The binder covers a stretch of sheet, with its flanking helices and loops, on a GNAT acetyltransferase domain-containing protein from Bacillales. This surface mixes aromatic and aliphatic side chains with acidic ones.

Target sequence: MKEIHGKKVMLKEATEKDIHETKVTKAEYHREWSDEGILPEVPSALIIEADQQLIGYVGAYWIDKNTNWLETGIVIYDSDYWNGGYGSEAYKLWIDYLFEATTLHRVGMSTWSGNDRMIKVAQKLGMKEEARIRRAREVDNRYYDAVKMGILREEWDGGS

The starting minibinder, with 83 residues and four helices: GERRFERFAIILLLLLKLLRKQGFSPDEVKDFRDFFFKIIKNGHSPEEAAELLAKFMRSSKRQNPKRKRAVIRFIYFIFFFRR

The predicted pose of the binder on its target:
């Protein structure tokens, strides 16, 4: 799979060099646990690179593959990159890729009501709130709502 | 064909980089890695493993409170895709 280039970020597959920094071998990843891609040609995750540094990843997983229900997500572990549009750009590139590489009619995501950054990124990309389950998430000894958001293919093609 | 590094491997990569960035020693990072693998072997997803690590860190009395809070906040603010 080719690298996916944006303006400030790039999405790519993790390499042996990337993994070397973890002190965890490829054999350990394969021996203990590994997941498969979304489809044979579609990875379940890509790393986000900015300024020649790994800053996070984008991912996806099936809620129910039988009805084509996929949820997506993004993590920026480096707080220096939480502002400035890096997350929004990376997540947009990922959703673009997923719709391009699949026949999915929608993608979703799950978060919690206190995760303002994630909710704002999703909203900026045109995702809509689809469900809110009151106090279903315990975070740091407090209860928050579980929040599901999503976007339809036709909304993605016509908007964003 | 050969397997690519998928979601589990990438989540582990970034979790371990976070721990090092927060100043955890190599031995501490290894202990957290081993804990993470133990949870995976018991049938949990990588996301669930990260959440359980955060709960473990919250209850631990041996860790620097500031580093502990930073990792816990990162896990809960950035990555929480599943129940």
């Amino acid at each position: 799979m080719k690298e996916i280039h944006g303006k400030k970020v790039m999405l790519k597959e993790a390499t042996e060099k990337d993994i070397h920094e973890t002190k965890v071998t490829k054999a350990e990843y394969h021996r203990e646990w590994s997941d498969e891609g979304i489809l044979p040609e579609v990875p379940s995750a890509l790393i986000i690179e900015a300024d020649q540094q790994l800053i996070g990843y984008v991912g996806a997983y099936w809620i129910d593959k039988n009805t084509n229900w996929l949820e997506t997500g993004i993590v920026i572990y480096d707080s220096d990159y939480w502002n400035g549009g890096y997350g929004s750009e990376a997540y947009k590139l990922w959703i673009d890729y997923l719709f391009e590489a699949t026949t999915l009619h929608r993608v979703g995501m799950s978060t919690w009501s206190g995760n303002d950054r994630m909710i704002k990124v999703a909203q900026k990309l045109g995702m809509k709130e689809e469900a809110r389950i009151r106090r279903a998430r315990e975070v740091d000894n407090r209860y928050y709502d579980a929040v599901k958001m999503g976007i339809l293919r036709e909304e993605w093609d016509g908007g964003s | 064909g050969e397997r690519r590094f998928e979601r589990f491997a990438i989540i582990l990569l970034l979790l371990l980089k976070l721990l090092r960035k927060q100043g955890f020693s190599p031995d501490e990072v290894k202990d957290f890695r081993d804990f993470f693998f133990k949870i995976i072997k018991n049938g949990h997803s990588p996301e669930e493993a990260a959440e359980l690590l955060a709960k473990f860190m919250r209850s631990s009395k041996r860790q620097n409170p500031k580093r502990k809070r930073a990792v816990i906040r990162f896990i809960y603010f950035i990555f929480f895709f599943r129940r």

All structures and binding outcomes here are computed predictions, and none has been measured. Each design is made from, and compared with, the best one so far, called the reference. Mutations are always in the binder, and target residues are identified as such.

The first design is F8E+L13F+F37Y. In helix 1, F8 rests against target Y29 and W33, and L13 against target D18, I19, T22 and L54. F37 in helix 2 meets target V24 and E32. The combination is expected to hurt badly, leaving no reliable binding pose. Placing a charge against aromatic rings may be costly, though any of the three mutations could contribute.

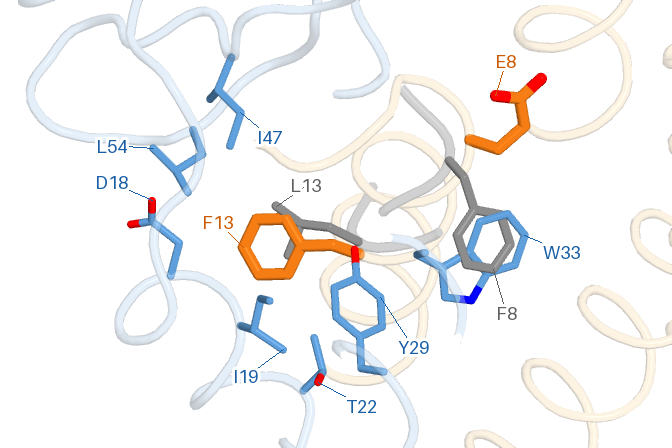
L13F and F8E near target I19, Y29 and W33, with old side chains gray, new ones orange and target residues blue. Dashes in these pictures mark polar contacts in a single prediction; the description keeps to bonds found in a majority of the models.

In I11K+K21E+I72L, the original I11 touches target Y57, K21 forms a salt bridge with target D78, and I72 grazes target D140. This is computed to be highly unfavorable, and the binder cannot be placed with confidence. Plausibly, glutamate repels the aspartate, while lysine suits a hydrophobic contact poorly.

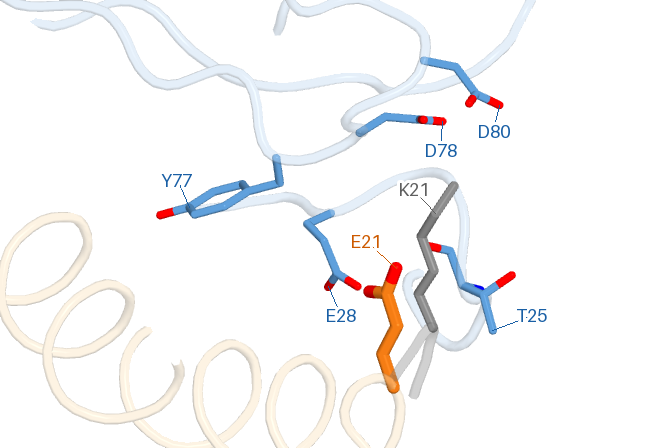
K21E near target Y77, D78 and D80.

I78A+F81L alters helix 4 and the loop after it. I78 has no stable partner, while F81 lies across target Y57, Y61 and T72 through I74. The pair is expected to help and becomes the reference. The A78 backbone hydrogen-bonds to target Y57, and L81 fits against target Y57, G59, Y61 and G73. Smaller side chains may let this segment settle against the sheet.

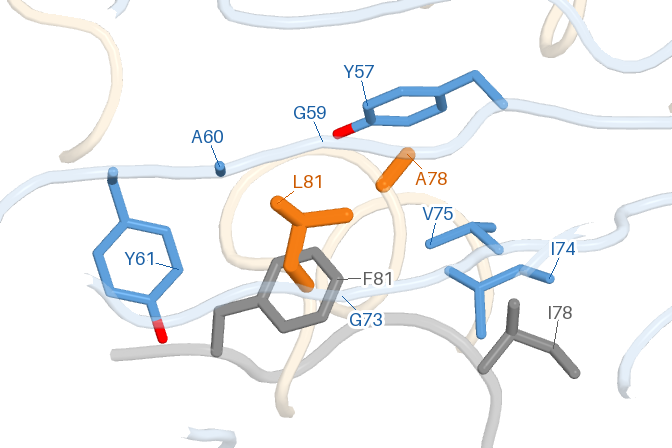
I78A and F81L beside target Y57, G59, Y61 and G73.

R3S+E6L+L16I changes R3, in the N-terminal loop and now brushing target S34 and D35, along with two helix 1 residues: E6, now without a steady contact, and L16, which leans on target T22. The result is computed to be strongly unfavorable. No dependable pose emerges, and the modest original contacts do not explain why.

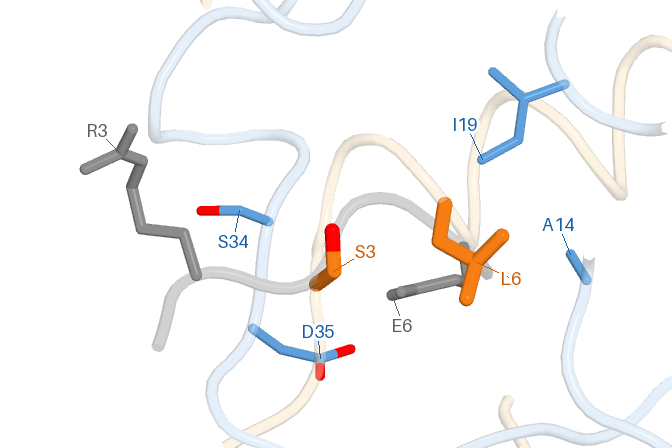
E6L and R3S, overlaid on the earlier pose, near target A14, I19, S34 and D35.

I11S+E51K replaces the isoleucine on target Y57 and a helix 3 glutamate with no lasting target contact. These mutations are expected to hurt greatly. The binder shifts, and S11 only skims the tyrosine. Both polar replacements of I11 accompany large losses, suggesting that this ring needs a hydrophobic partner.

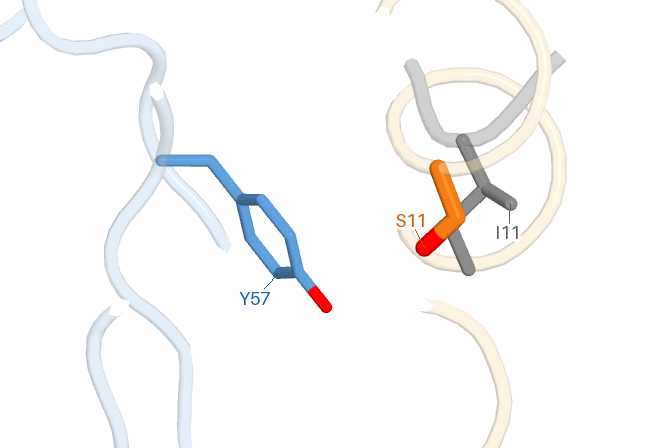
I11S beside target Y57.

R20K+R73I involves R20, lightly touching target E21, and R73 of helix 4, salt-bridged to target D140. The design is computed to be very unfavorable. In the shifted pose, neither new residue holds a contact. The lost salt bridge is the likelier cause.

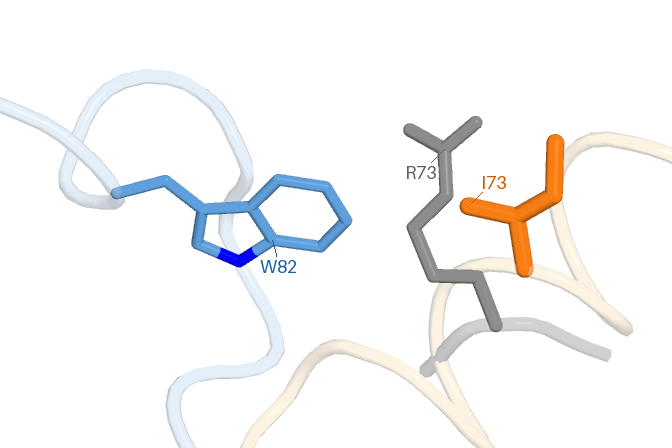
R73I near target W82, with the old binder overlaid on the new pose.

In E6L+R20K+F77N, E6 starts without a steady partner, R20 grazes target E21, and F77 in helix 4 sits on target V75. Together the mutations are expected to help, and all are carried forward. L6 meets target A14, K20 has no stable contact, and N77 lightly touches target V75, W112 and N115. The new hydrophobic contact may contribute, but its effect is not isolated. Evidently E6L and R20K can be accommodated, despite their earlier appearances.

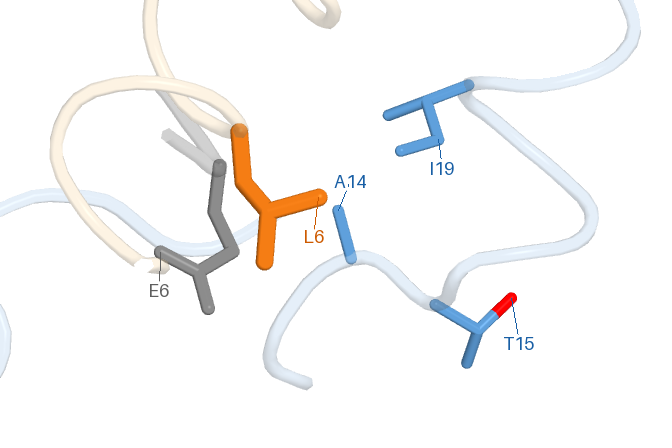
E6L near target A14, T15 and I19.

A9L enlarges a helix 1 alanine that touches target I19. This single mutation is computed to be favorable and joins the reference. L9 reaches target I19, T22, V24, Y29 and W33, probably filling a hydrophobic hollow. The binder also repositions, bringing its N-terminal loop into hydrogen bonds with target R31, E32 and S34.

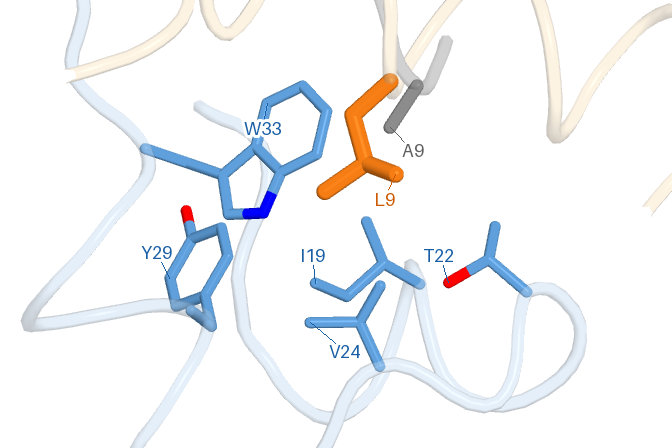
A9L among target I19, T22, V24, Y29 and W33.

One helical turn along, L13D replaces a leucine now in loose contact with target D18, I19, E21, T22 and L54. It is expected to hurt severely, and no trustworthy pose remains. Aspartate near two acidic target residues probably brings repulsion, so even a lightly engaged position can restrict the choice of charge.

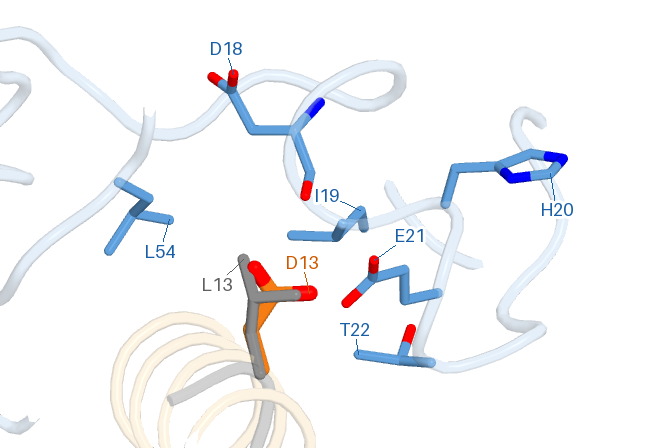
L13D, overlaid on the earlier pose, near target D18, E21 and L54.

On helix 2, R33L+F37L changes the arginine lying along target T22 and K23 and the phenylalanine against target T22, V24 and W33. The pair is computed to be unfavorable. The pose moves, with L33 just grazing target T22 and L37 retaining only target V24. The leucines may lack the reach to cover this patch.

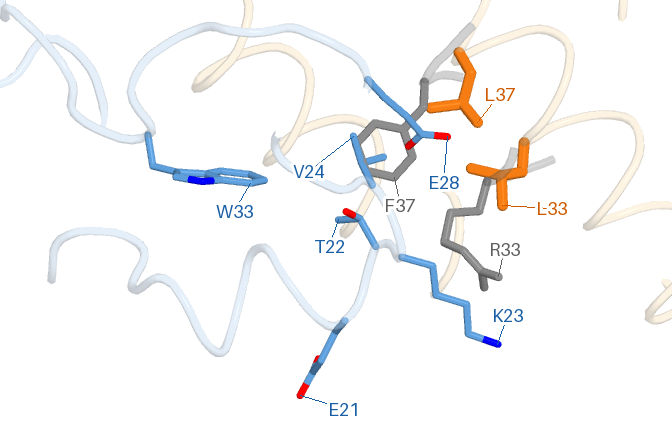
R33L and F37L near target T22, K23, V24 and W33.

L18W puts tryptophan where a helix 1 leucine rests on target Y77. The substitution is expected to hurt a great deal. W18 keeps that contact, but binder F74 loses target V75 and binder I10 loses target A14. The bulky ring may disturb the surrounding fit, although the contacts do not clearly explain so large a loss.

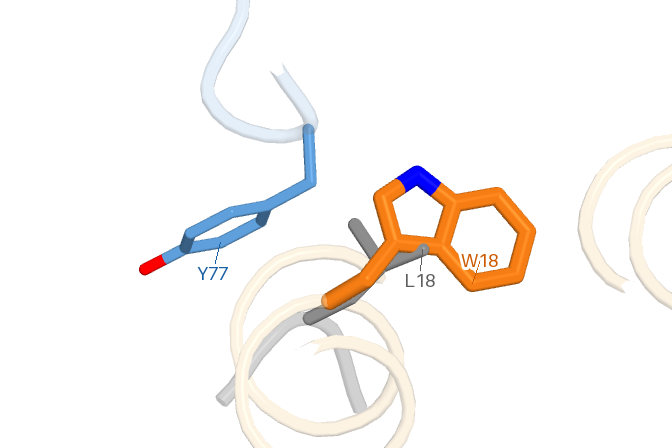
L18W beside target Y77.

In L6F+R33Q, L6 begins against target Y29, S34 and D35, and R33 against target T22 and K23. This design is computed to be unfavorable. F6 trades target Y29 for A45 and loses a backbone hydrogen bond to target S34, while Q33 bonds to the backbone of target T22. A loosened N-terminal segment could be responsible, but so could the missing arginine.

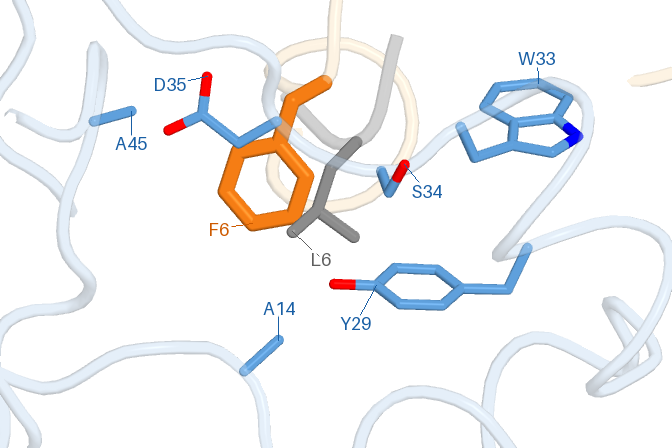
L6F near target Y29, S34, D35 and A45.

L16I, on its own, moves the branch point of a side chain touching target T22. It is expected to make essentially no difference, and the reference stands. I16 contacts target E21 and T22, so either aliphatic shape seems to serve.

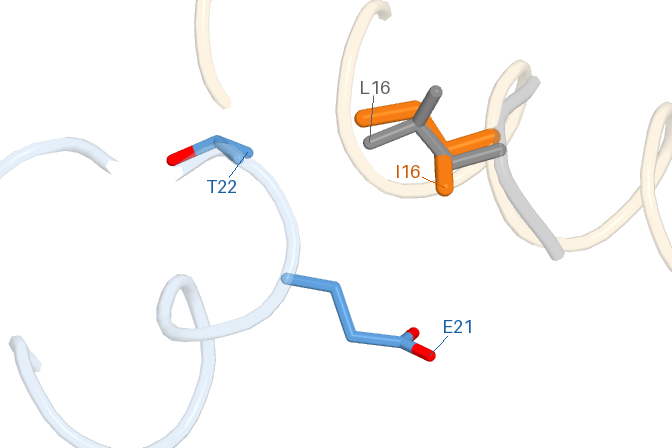
L16I beside target E21 and T22.

R3S+R4Q+L19M returns to the N-terminal loop. R3 hydrogen-bonds to the backbone of target R31, while R4 pairs its backbone with target E32 and S34 and forms a salt bridge to that glutamate. L19 in helix 1 has no steady partner. The set is expected to hurt. S3 makes only glancing contacts, and Q4 and M19 hold none, suggesting that the arginines help secure the loop to this acidic stretch.

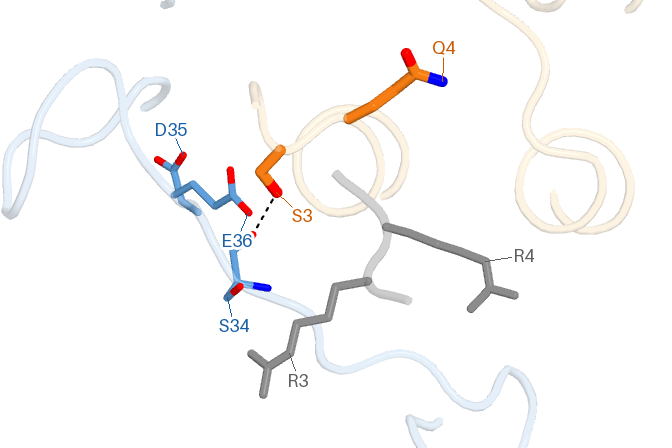
R3S and R4Q near target S34, D35 and E36, with the old binder overlaid on the new pose.

L16W+R33I+F37L replaces residues that all touch target T22, with R33 also on target K23 and F37 on target V24 and W33. The combination is computed to be unfavorable. W16 stays on target T22, but I33 scarcely reaches target V24 and L37 keeps only target W33. Reduced coverage by helix 2 is again a plausible cause.

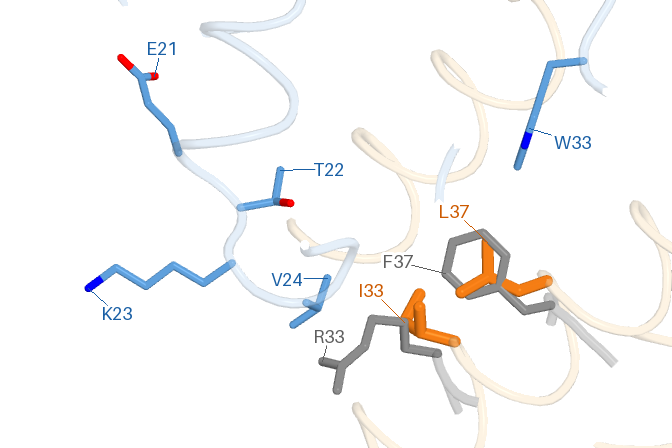
R33I and F37L near target T22, K23, V24 and W33.

In R3Y+L6N+L81Y, R3 starts on target R31, E32 and S34, L6 on target Y29, S34 and D35, and L81 on the target sheet. The net effect is computed to be about neutral, so the reference is kept. In a shifted pose, Y3 hydrogen-bonds to the target backbone at Y29 and H30, and N6 does so at E32 and S34, while Y81 only brushes target Y61. New polar contacts may offset the lost packing.

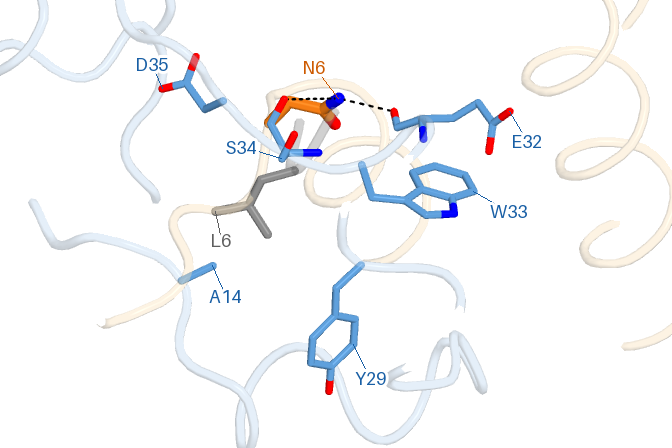
L6N near target E32, W33, S34 and D35.

The best design overall is the reference established by A9L, carrying E6L+A9L+R20K+F77N+I78A+F81L. It is computed to be far more favorable than the start, with a confidently modelled interface.

Its sequence: GERRFLRFLIILLLLLKLLKKQGFSPDEVKDFRDFFFKIIKNGHSPEEAAELLAKFMRSSKRQNPKRKRAVIRFIYNAFFLRR

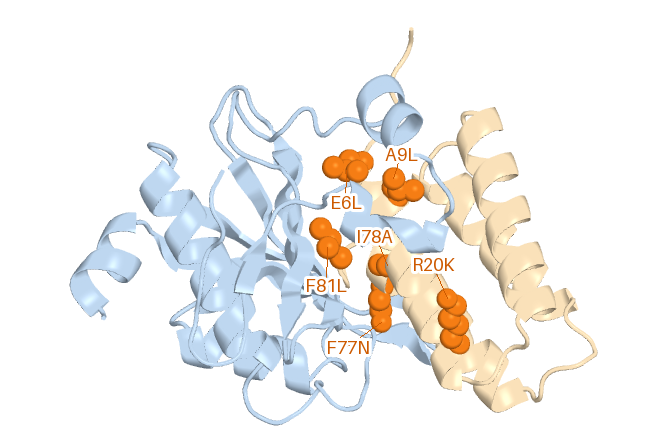
The final complex, with the target pale blue, the binder pale orange and the mutated side chains as orange spheres.

For this target, the predictions favor an aliphatic face on binder helix 1. Leucine at position 9, reaching target I19, Y29 and W33, is the only gain isolated by a single mutation. Binder I10, I11 and L14 cover target Y57, and position 16 accepts leucine or isoleucine. Lysines at 17, 20 and 21 complement target E21, D78 and D80.

Evidence from combined mutations supports keeping binder R33 and F37 over the patch around target T22, R73 opposite target D140, and the compact A78 and L81 against the sheet. The binder's N-terminal segment appears to need hydrogen bonds along the target backbone near S34, which more than one set of side chains can support. The predictions argue against aspartate at binder position 13 and tryptophan at 18 and, less directly, against polar residues at 11, acidic ones at 8 or 21, and removing R3 and R4 together.